The target is a DUF3168 domain-containing protein from Actinoplanes.

Target sequence: MDYSAIAAGLAAAAAGCTYPGPDGTPRHLLAHGWAPEHVDPPSFEVGEIAIDGDQSFSDDTGSAIETGLITCRVYVARSGAAEAAHELLRLLLRSHGPSSIKAALEADRTLGGVVDALVVERRTGYGMYDVAGVTYYGARFEVRVWGRSG

Starting binder sequence: NFEKFFEKAEKQLKKFKKFIRKHKDIEELEDKHDYVQLELDYLMRRMEREAKKSGQQEEFEKLKKRIKKLQKKVQKFFAEVIKRRERRERQ

Co-folded model of the target and the binder:
């Protein structure tokens, strides 16, 4: 699988996610296929990629299966109104709807043919994150992908 | 071998039912259910492609029906568990 193309595809998919801006107008989520040095929240980033070998079913399908686990992160600003920041983060962590990062990432389960299948396997790590000395509220998305080797 | 694949699928779905009993977080359960069902759907699509190449489409269709029946039973069980847990969380 082409993991550079996967990272770019995940960022493009996450940018399809929207949230209410200060004036009530929907804004697209800022998304990067890498972890930027400085965060401009609310934002999404693709982080660590772990490549797994064969899964438990590979012998039964008659072909080698490559799978990857990609850790992605979302950040929101710590505002003076912490309740509003948590409300936004919880909205982005929903299972469904236009503000769901999971739904946005899963909207095209092939990422335009870059992978054979994709699922957000786990939403976790709700808490605080320190990036370049600044603390944000955030969470992680563990994205499982399947594809052909090579 | 189609029968070995069915046995592995059945085992994975049993394992998921045990996972439901051990975990309380609804979002965690939803993600795991999505993973288990989508993994099986993907693997069946790959097997269908190989079955077409080897002329085993009829045999594969029998397997597919058996697995879909199991997936539906697990989905119904999962939906009941989520419904009960959502009531408790509102109390």
């Amino acid at each position: 699988m082409d993991y550079s193309a996967i990272a770019a595809g995940l960022a493009a998919a996450a940018a399809g996610c929207t949230y209410p801006g200060p004036d009530g107008t929907p804004r697209h989520l800022l998304a990067h296929g890498w972890a930027p040095e400085h965060v401009d929240p609310p934002s999404f980033e693709v982080g660590e990629i772990a490549i797994d070998g064969d899964q438990s079913f590979s012998d039964d399908t008659g072909s080698a299966i490559e799978t990857g686990l990609i850790t992605c992160r979302v950040y929101v600003a710590r505002s003076g109104a912490a309740e509003a920041a948590h409300e936004l983060l919880r909205l982005l962590l929903r299972s469904h709807g236009p503000s769901s990062i999971k739904a946005a990432l899963e909207a095209d389960r092939t990422l335009g043919g870059v992978v054979d299948a994709l699922v957000v396997e786990r939403r976790t790590g709700y808490g605080m994150y320190d990036v370049a000395g600044v603390t944000y509220y955030g969470a992680r998305f563990e994205v499982r992908v399947w594809g052909r080797s090579g | 071998n189609f029968e070995k694949f069915f046995e592995k699928a059945e085992k994975q779905l049993k394992k998921f039912k045990k996972f439901i009993r051990k975990h309380k977080d609804i979002e965690e359960l939803e993600d795991k259910h999505d993973y288990v069902q989508l993994e099986l759907d993907y693997l069946m699509r790959r097997m269908e492609r190989e079955a077409k190449k080897s002329g085993q489409q009829e045999e594969f269709e029998k397997l597919k029906k058996r697995i879909k029946k199991l997936q539906k039973k697990v989905q119904k069980f999962f939906a009941e568990v989520i419904k009960r847990r959502e009531r408790r969380e509102r109390q």

All structures and binding effects described here were predicted by computer, and none is an experimental finding.

The first variant put threonine in place of Leu38, on the binder's second helix, and the modelled interaction got much stronger. Leucine had packed against the target's Arg109 and Val119. Threonine kept Val119, added Trp146 and hydrogen-bonded to Arg109, probably a better match for a patch that is partly charged and partly greasy. Nearby, the binder's Asp34 gained a salt bridge to Arg109, and its Arg45 a hydrogen bond to the backbone of the target's Asp116. This variant became the current lead.

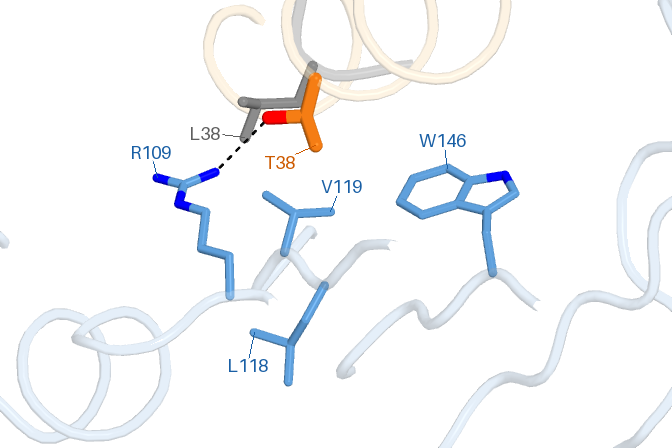
Threonine (orange) in place of Leu38 (gray), with the target's Arg109, Leu118, Val119 and Trp146 in blue. Each close-up shows one of several predicted models, with close polar atoms joined by dashes; the discussion ignores those that don't recur across predictions.

With tyrosine in place of Phe5, on the first helix, computed binding held level. Either ring lay against the target's Phe57, though tyrosine no longer touched Asp60. The binder's Lys8 switched its salt bridge from the target's Asp60 to Asp54, and its Lys4 took over the hydrogen bond to the backbone of the target's Ser56. These exchanges seemed to cancel, and the lead stayed.

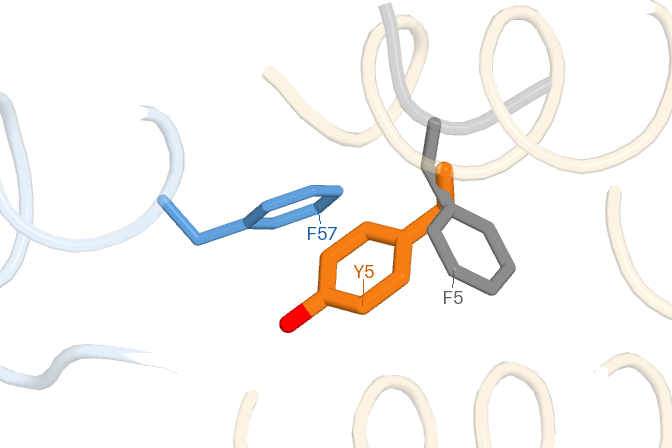
Tyrosine in place of Phe5 beside the target's Phe57, with the old binder laid onto the new pose.

Next came methionine in place of Lys8 and alanine in place of Tyr42. Computed binding went down, and the pair was dropped. Methionine still touched the target's Phe57 but could not reproduce lysine's bonds to Ser56 and Asp60. On the second helix, Tyr42 had covered the target's Asp116, Ala117 and Trp146, whereas alanine reached only Trp146. Either loss could have mattered.

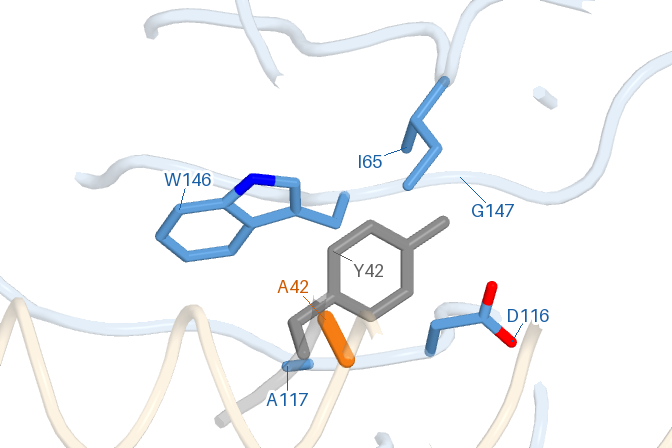
Alanine in place of Tyr42, with the target's Ile65, Asp116, Ala117 and Trp146.

Valine in place of Tyr42, together with histidine in place of Glu50, made the modelled interaction weaker. Like alanine, valine touched only the target's Trp146, giving up Asp116 and Ala117. Histidine hydrogen-bonded to the target's Asp60, where glutamate had hardly met the surface. A small residue at 42 was again a suspect, though not tested alone, and neither mutation was kept.

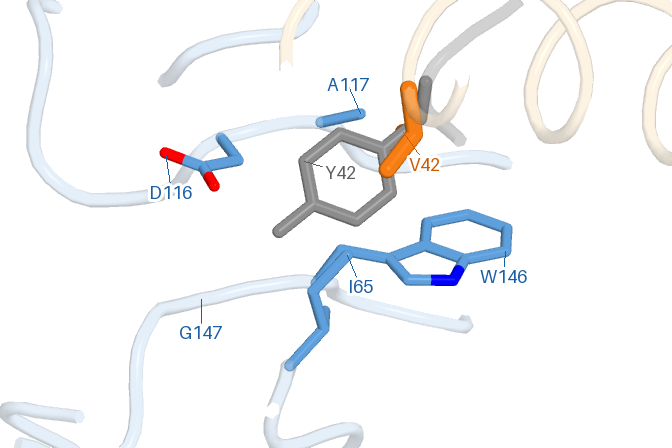
Valine in place of Tyr42, near the target's Ile65, Asp116, Ala117 and Trp146.

A variant with valine in place of Tyr35 and phenylalanine in place of Tyr42 sent computed binding sharply down. Tyr35, also on the second helix, had stretched across the target's Val119, Glu121, Arg144 and Trp146, and valine lost the last two. Phenylalanine lacked the hydroxyl that had bonded to the target's Asp116, but packed against that residue, Ile65 and Trp146. The lead was unchanged.

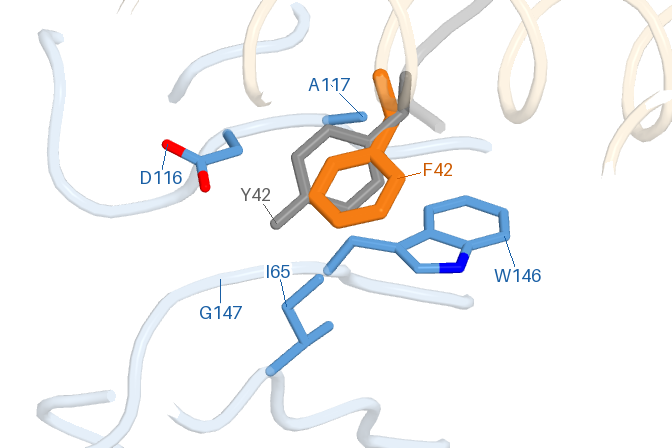
Phenylalanine in place of Tyr42, among the target's Ile65, Asp116, Ala117 and Trp146.

On its own, phenylalanine in place of Tyr42 left the modelled interaction about as strong as the lead's, and was not adopted. The ring covered the target's Ile65, Asp116, Ala117 and Trp146, so the hydrogen bond appeared dispensable. This pointed to the loss of Tyr35 as the main cause of the previous drop.

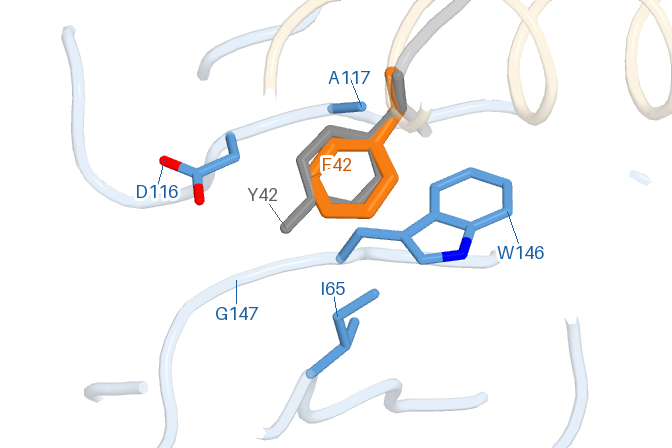
The lone mutation of Tyr42 to phenylalanine, with the target's Ile65, Asp116, Ala117 and Trp146.

Computed binding went down with tyrosine in place of Glu39, on the second helix. Glutamate had touched the target's Trp146, and tyrosine added Phe57. Meanwhile the binder's Lys8 lost its hydrogen bond to the target's Ser56 and its packing against Asp60. The bulky ring may have unsettled that neighbor, and it was discarded.

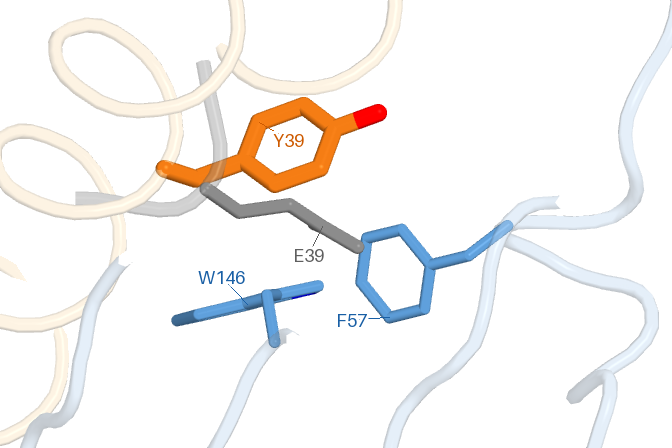
Tyrosine in place of Glu39, with the target's Phe57 and Trp146.

Leucine in place of Phe5 weakened the modelled interaction and was set aside. It still touched the target's Phe57, but the binder shifted, and its Lys8 left the target's Ser56 and Asp60 for Asp54. Tyrosine had caused a similar switch at no cost, which suggested that a flat aromatic ring suited Phe57 better than a branched chain.

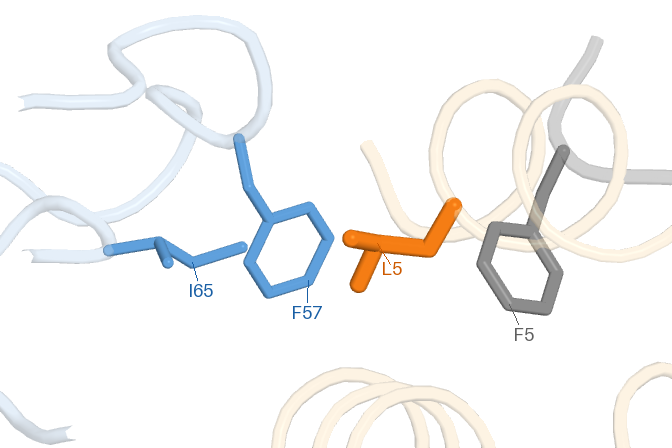
Leucine in place of Phe5 near the target's Phe57 and Ile65, with the old binder laid onto the new pose.

Tyrosine in place of Phe5 returned, this time with tyrosine in place of Leu13, and computed binding went up. As before, Tyr5 rested on the target's Phe57, the binder's Lys4 bonded to the target's Ser56, and its Lys8 paired with the target's Asp54. Since Tyr5 alone had been neutral, the gain seemed to need Tyr13. Yet neither residue at this first-helix position made lasting contact with the target, so the contacts did not explain it. Both mutations entered the current lead.

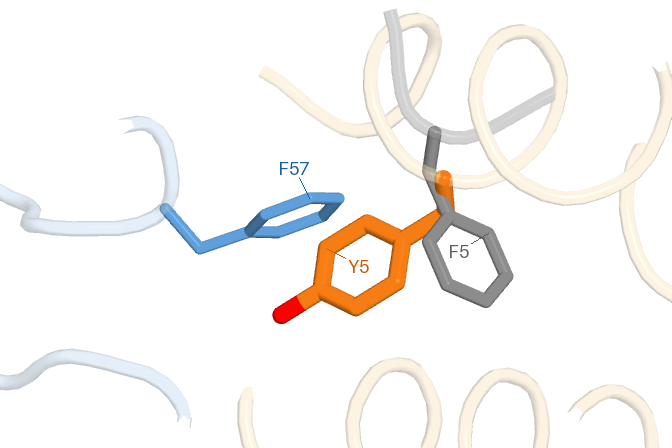
Tyrosine in place of Phe5 and the target's Phe57, with the old binder superimposed on the new pose.

Putting phenylalanine back in place of Tyr5, along with lysine in place of Glu27, made the modelled interaction weaker. Phe5 still met the target's Phe57, but the binder's Lys4 and Lys8 lost their bonds to the target's Ser56 and Asp54. On the second helix, Lys27 added contact with the target's Leu93 while placing a positive charge beside Arg123. Either mutation might have been responsible, and the lead stood.

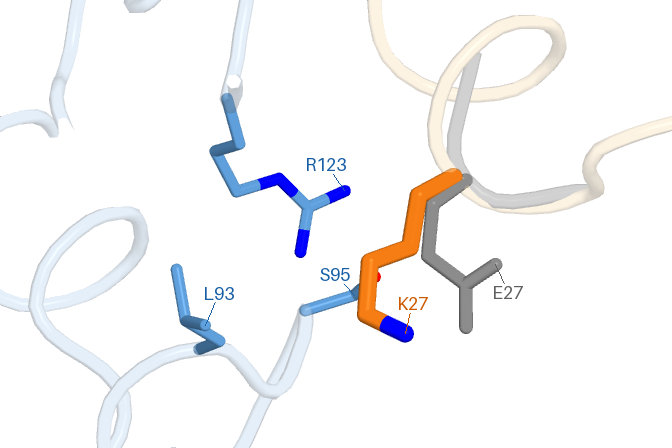
Lysine in place of Glu27, near the target's Leu93, Ser95 and Arg123.

Methionine in place of Glu27 made no real difference to computed binding and was not kept. It packed against the target's Arg123 just as glutamate had, suggesting that this position did not need a negative charge.

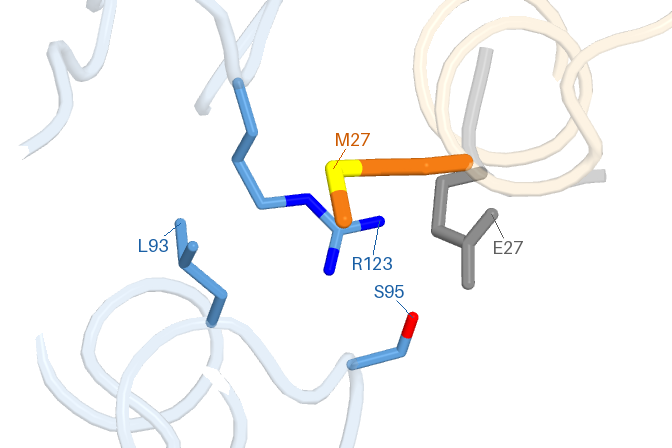
Methionine in place of Glu27, with the target's Leu93, Ser95 and Arg123.

The modelled interaction was essentially unchanged with alanine in place of Glu50. Glutamate had only grazed the target's Asp59, and alanine only grazed Thr61. This end of the second helix apparently contributed little, and the lead kept its glutamate.

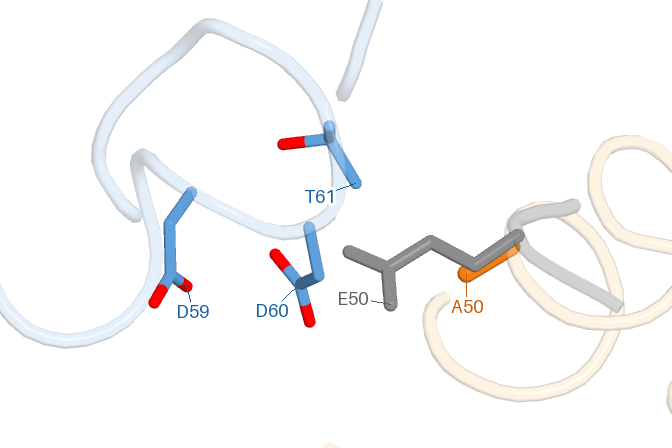
Alanine in place of Glu50, near the target's Asp59, Asp60 and Thr61.

With arginine in place of Asp31, on the second helix, computed binding went down steeply. Aspartate had formed salt bridges with the target's Lys102 and Arg123, hydrogen-bonded to the Arg123 backbone and packed against Glu121 and Arg122. Arginine managed only a hydrogen bond to the Glu121 backbone. Reversing the charge in this positive patch probably turned attraction into repulsion, and Asp31 stayed.

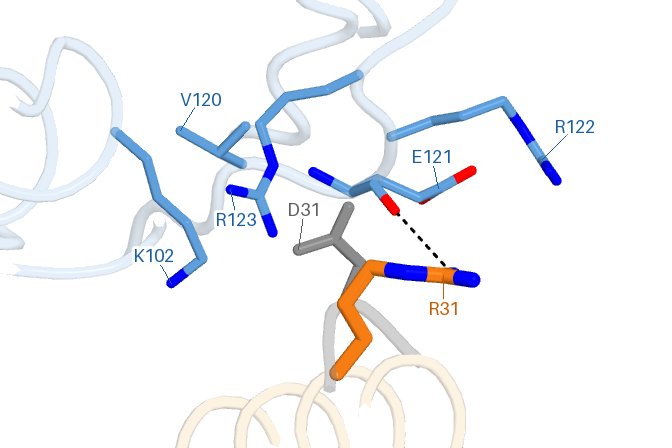
Arginine in place of Asp31, with the target's Lys102, Glu121, Arg122 and Arg123.

Alanine in place of Lys8, combined with tyrosine in place of Glu39, left computed binding about level. Alanine gave up the salt bridge to the target's Asp54 and the contact with Ile65, packing instead against Ser56 and Phe57. Tyr39 now hydrogen-bonded to the target's Asp54 and Ser56 while keeping Trp146. Shortening residue 8 may have made room for the ring to take over lysine's partner, but the pair did not displace the lead.

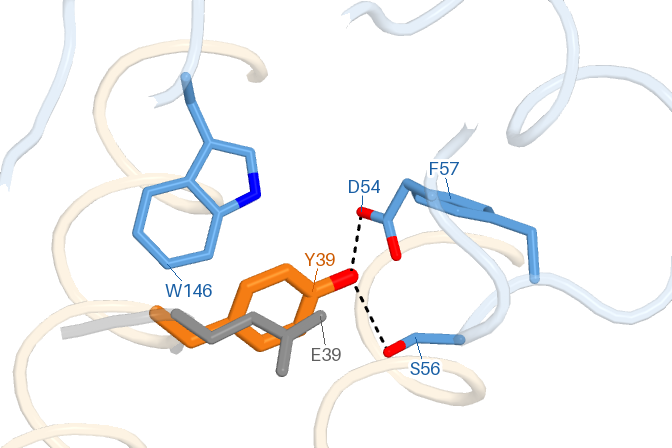
Tyrosine in place of Glu39, among the target's Asp54, Ser56, Phe57 and Trp146.

The modelled interaction got weaker with valine in place of Lys8. Lysine had reached the target's Asp54, Phe57 and Ile65, whereas valine held no stable contact. Without Tyr39 to engage Asp54, the lost salt bridge presumably went uncompensated. Lys8 remained.

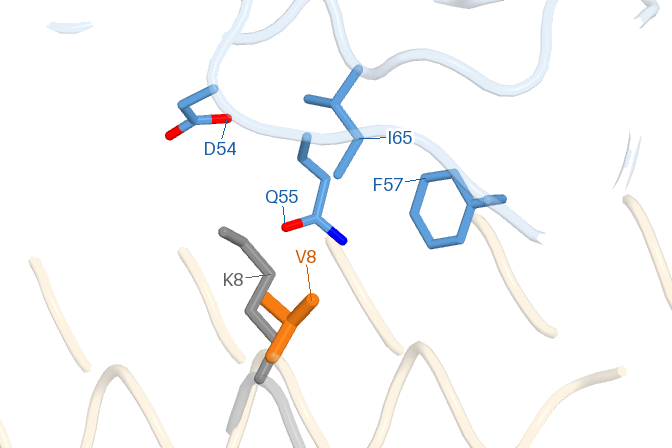
Valine in place of Lys8, near the target's Asp54, Gln55, Phe57 and Ile65.

Methionine in place of Glu27 and phenylalanine in place of Tyr42 together left computed binding about where it was. Met27 still leaned on the target's Arg123, and Phe42 covered Ile65, Asp116, Ala117 and Trp146, as tyrosine did in this lead. Each had been neutral separately, and neither was carried forward.

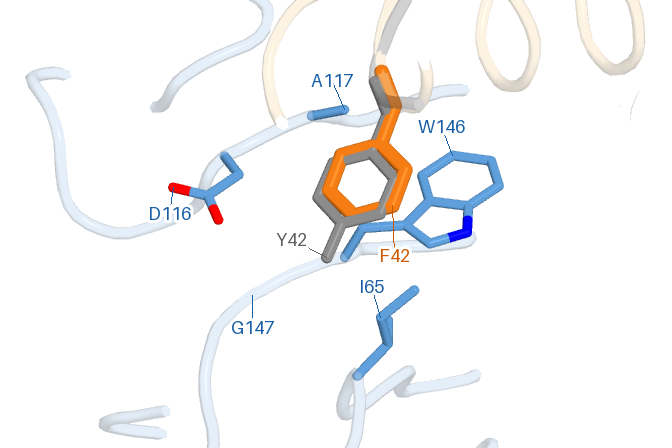
Phenylalanine in place of Tyr42, beside the target's Ile65, Asp116, Ala117 and Trp146.

Phenylalanine in place of Arg46, on the second helix, brought computed binding down and was dropped. The ring kept arginine's contact with the target's Ile65 and added Ser63, but the binder's Lys4 lost the target's Ser56 and Phe57, and its Lys8 lost the target's Asp54. A rigid ring here may have disturbed how the first helix sat.

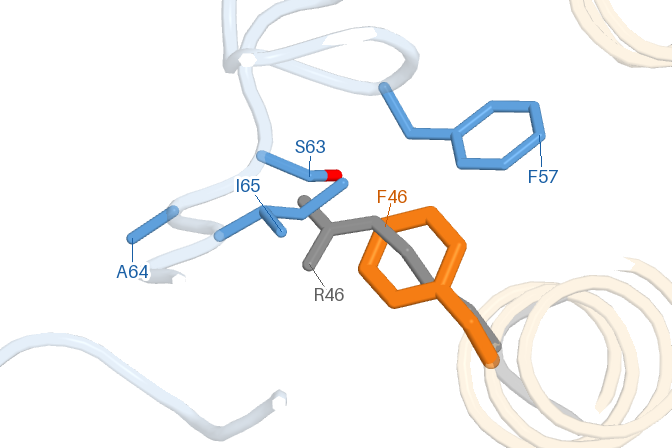
Phenylalanine in place of Arg46, with the target's Phe57, Ser63, Ala64 and Ile65.

The best design overall carried Tyr5, Tyr13 and Thr38. Its interface was confidently predicted, and its modelled interaction was much stronger than the starting binder's.

Final binder sequence: NFEKYFEKAEKQYKKFKKFIRKHKDIEELEDKHDYVQTELDYLMRRMEREAKKSGQQEEFEKLKKRIKKLQKKVQKFFAEVIKRRERRERQ

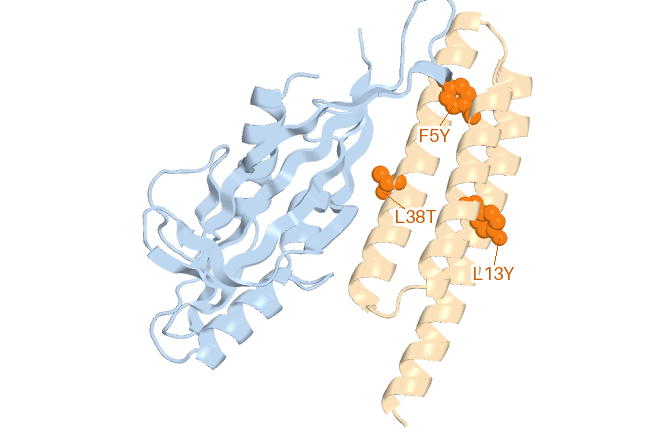
The final complex, with the target in pale blue, the binder in pale orange and the side chains that differ from the start as orange spheres.

Against this target, the predictions favor a second helix that matches both charge and shape. That means aspartate at binder position 31 for the target's Lys102 and Arg123, and a small polar threonine at 38 for its Arg109, supported by the binder's Asp34. They also favor aromatic rings flanking the target's Trp146: tyrosine at 35, and tyrosine or phenylalanine at 42. On the first helix, they favor an aromatic ring at 5 against the target's Phe57 and a partner for its Asp54, supplied by Lys8 or by Tyr39 paired with Ala8. Tyr13 was favored alongside Tyr5 for reasons that remained unclear, while position 27 tolerated methionine and 50 tolerated alanine.

The predictions argue most strongly against a positive charge at 31 and, by inference, against shrinking Tyr35. They also disfavor leucine at 5, valine at 8, phenylalanine at 46 and tyrosine at 39 while Lys8 is present. Small residues at 42 look risky too, although they were only tried alongside other mutations.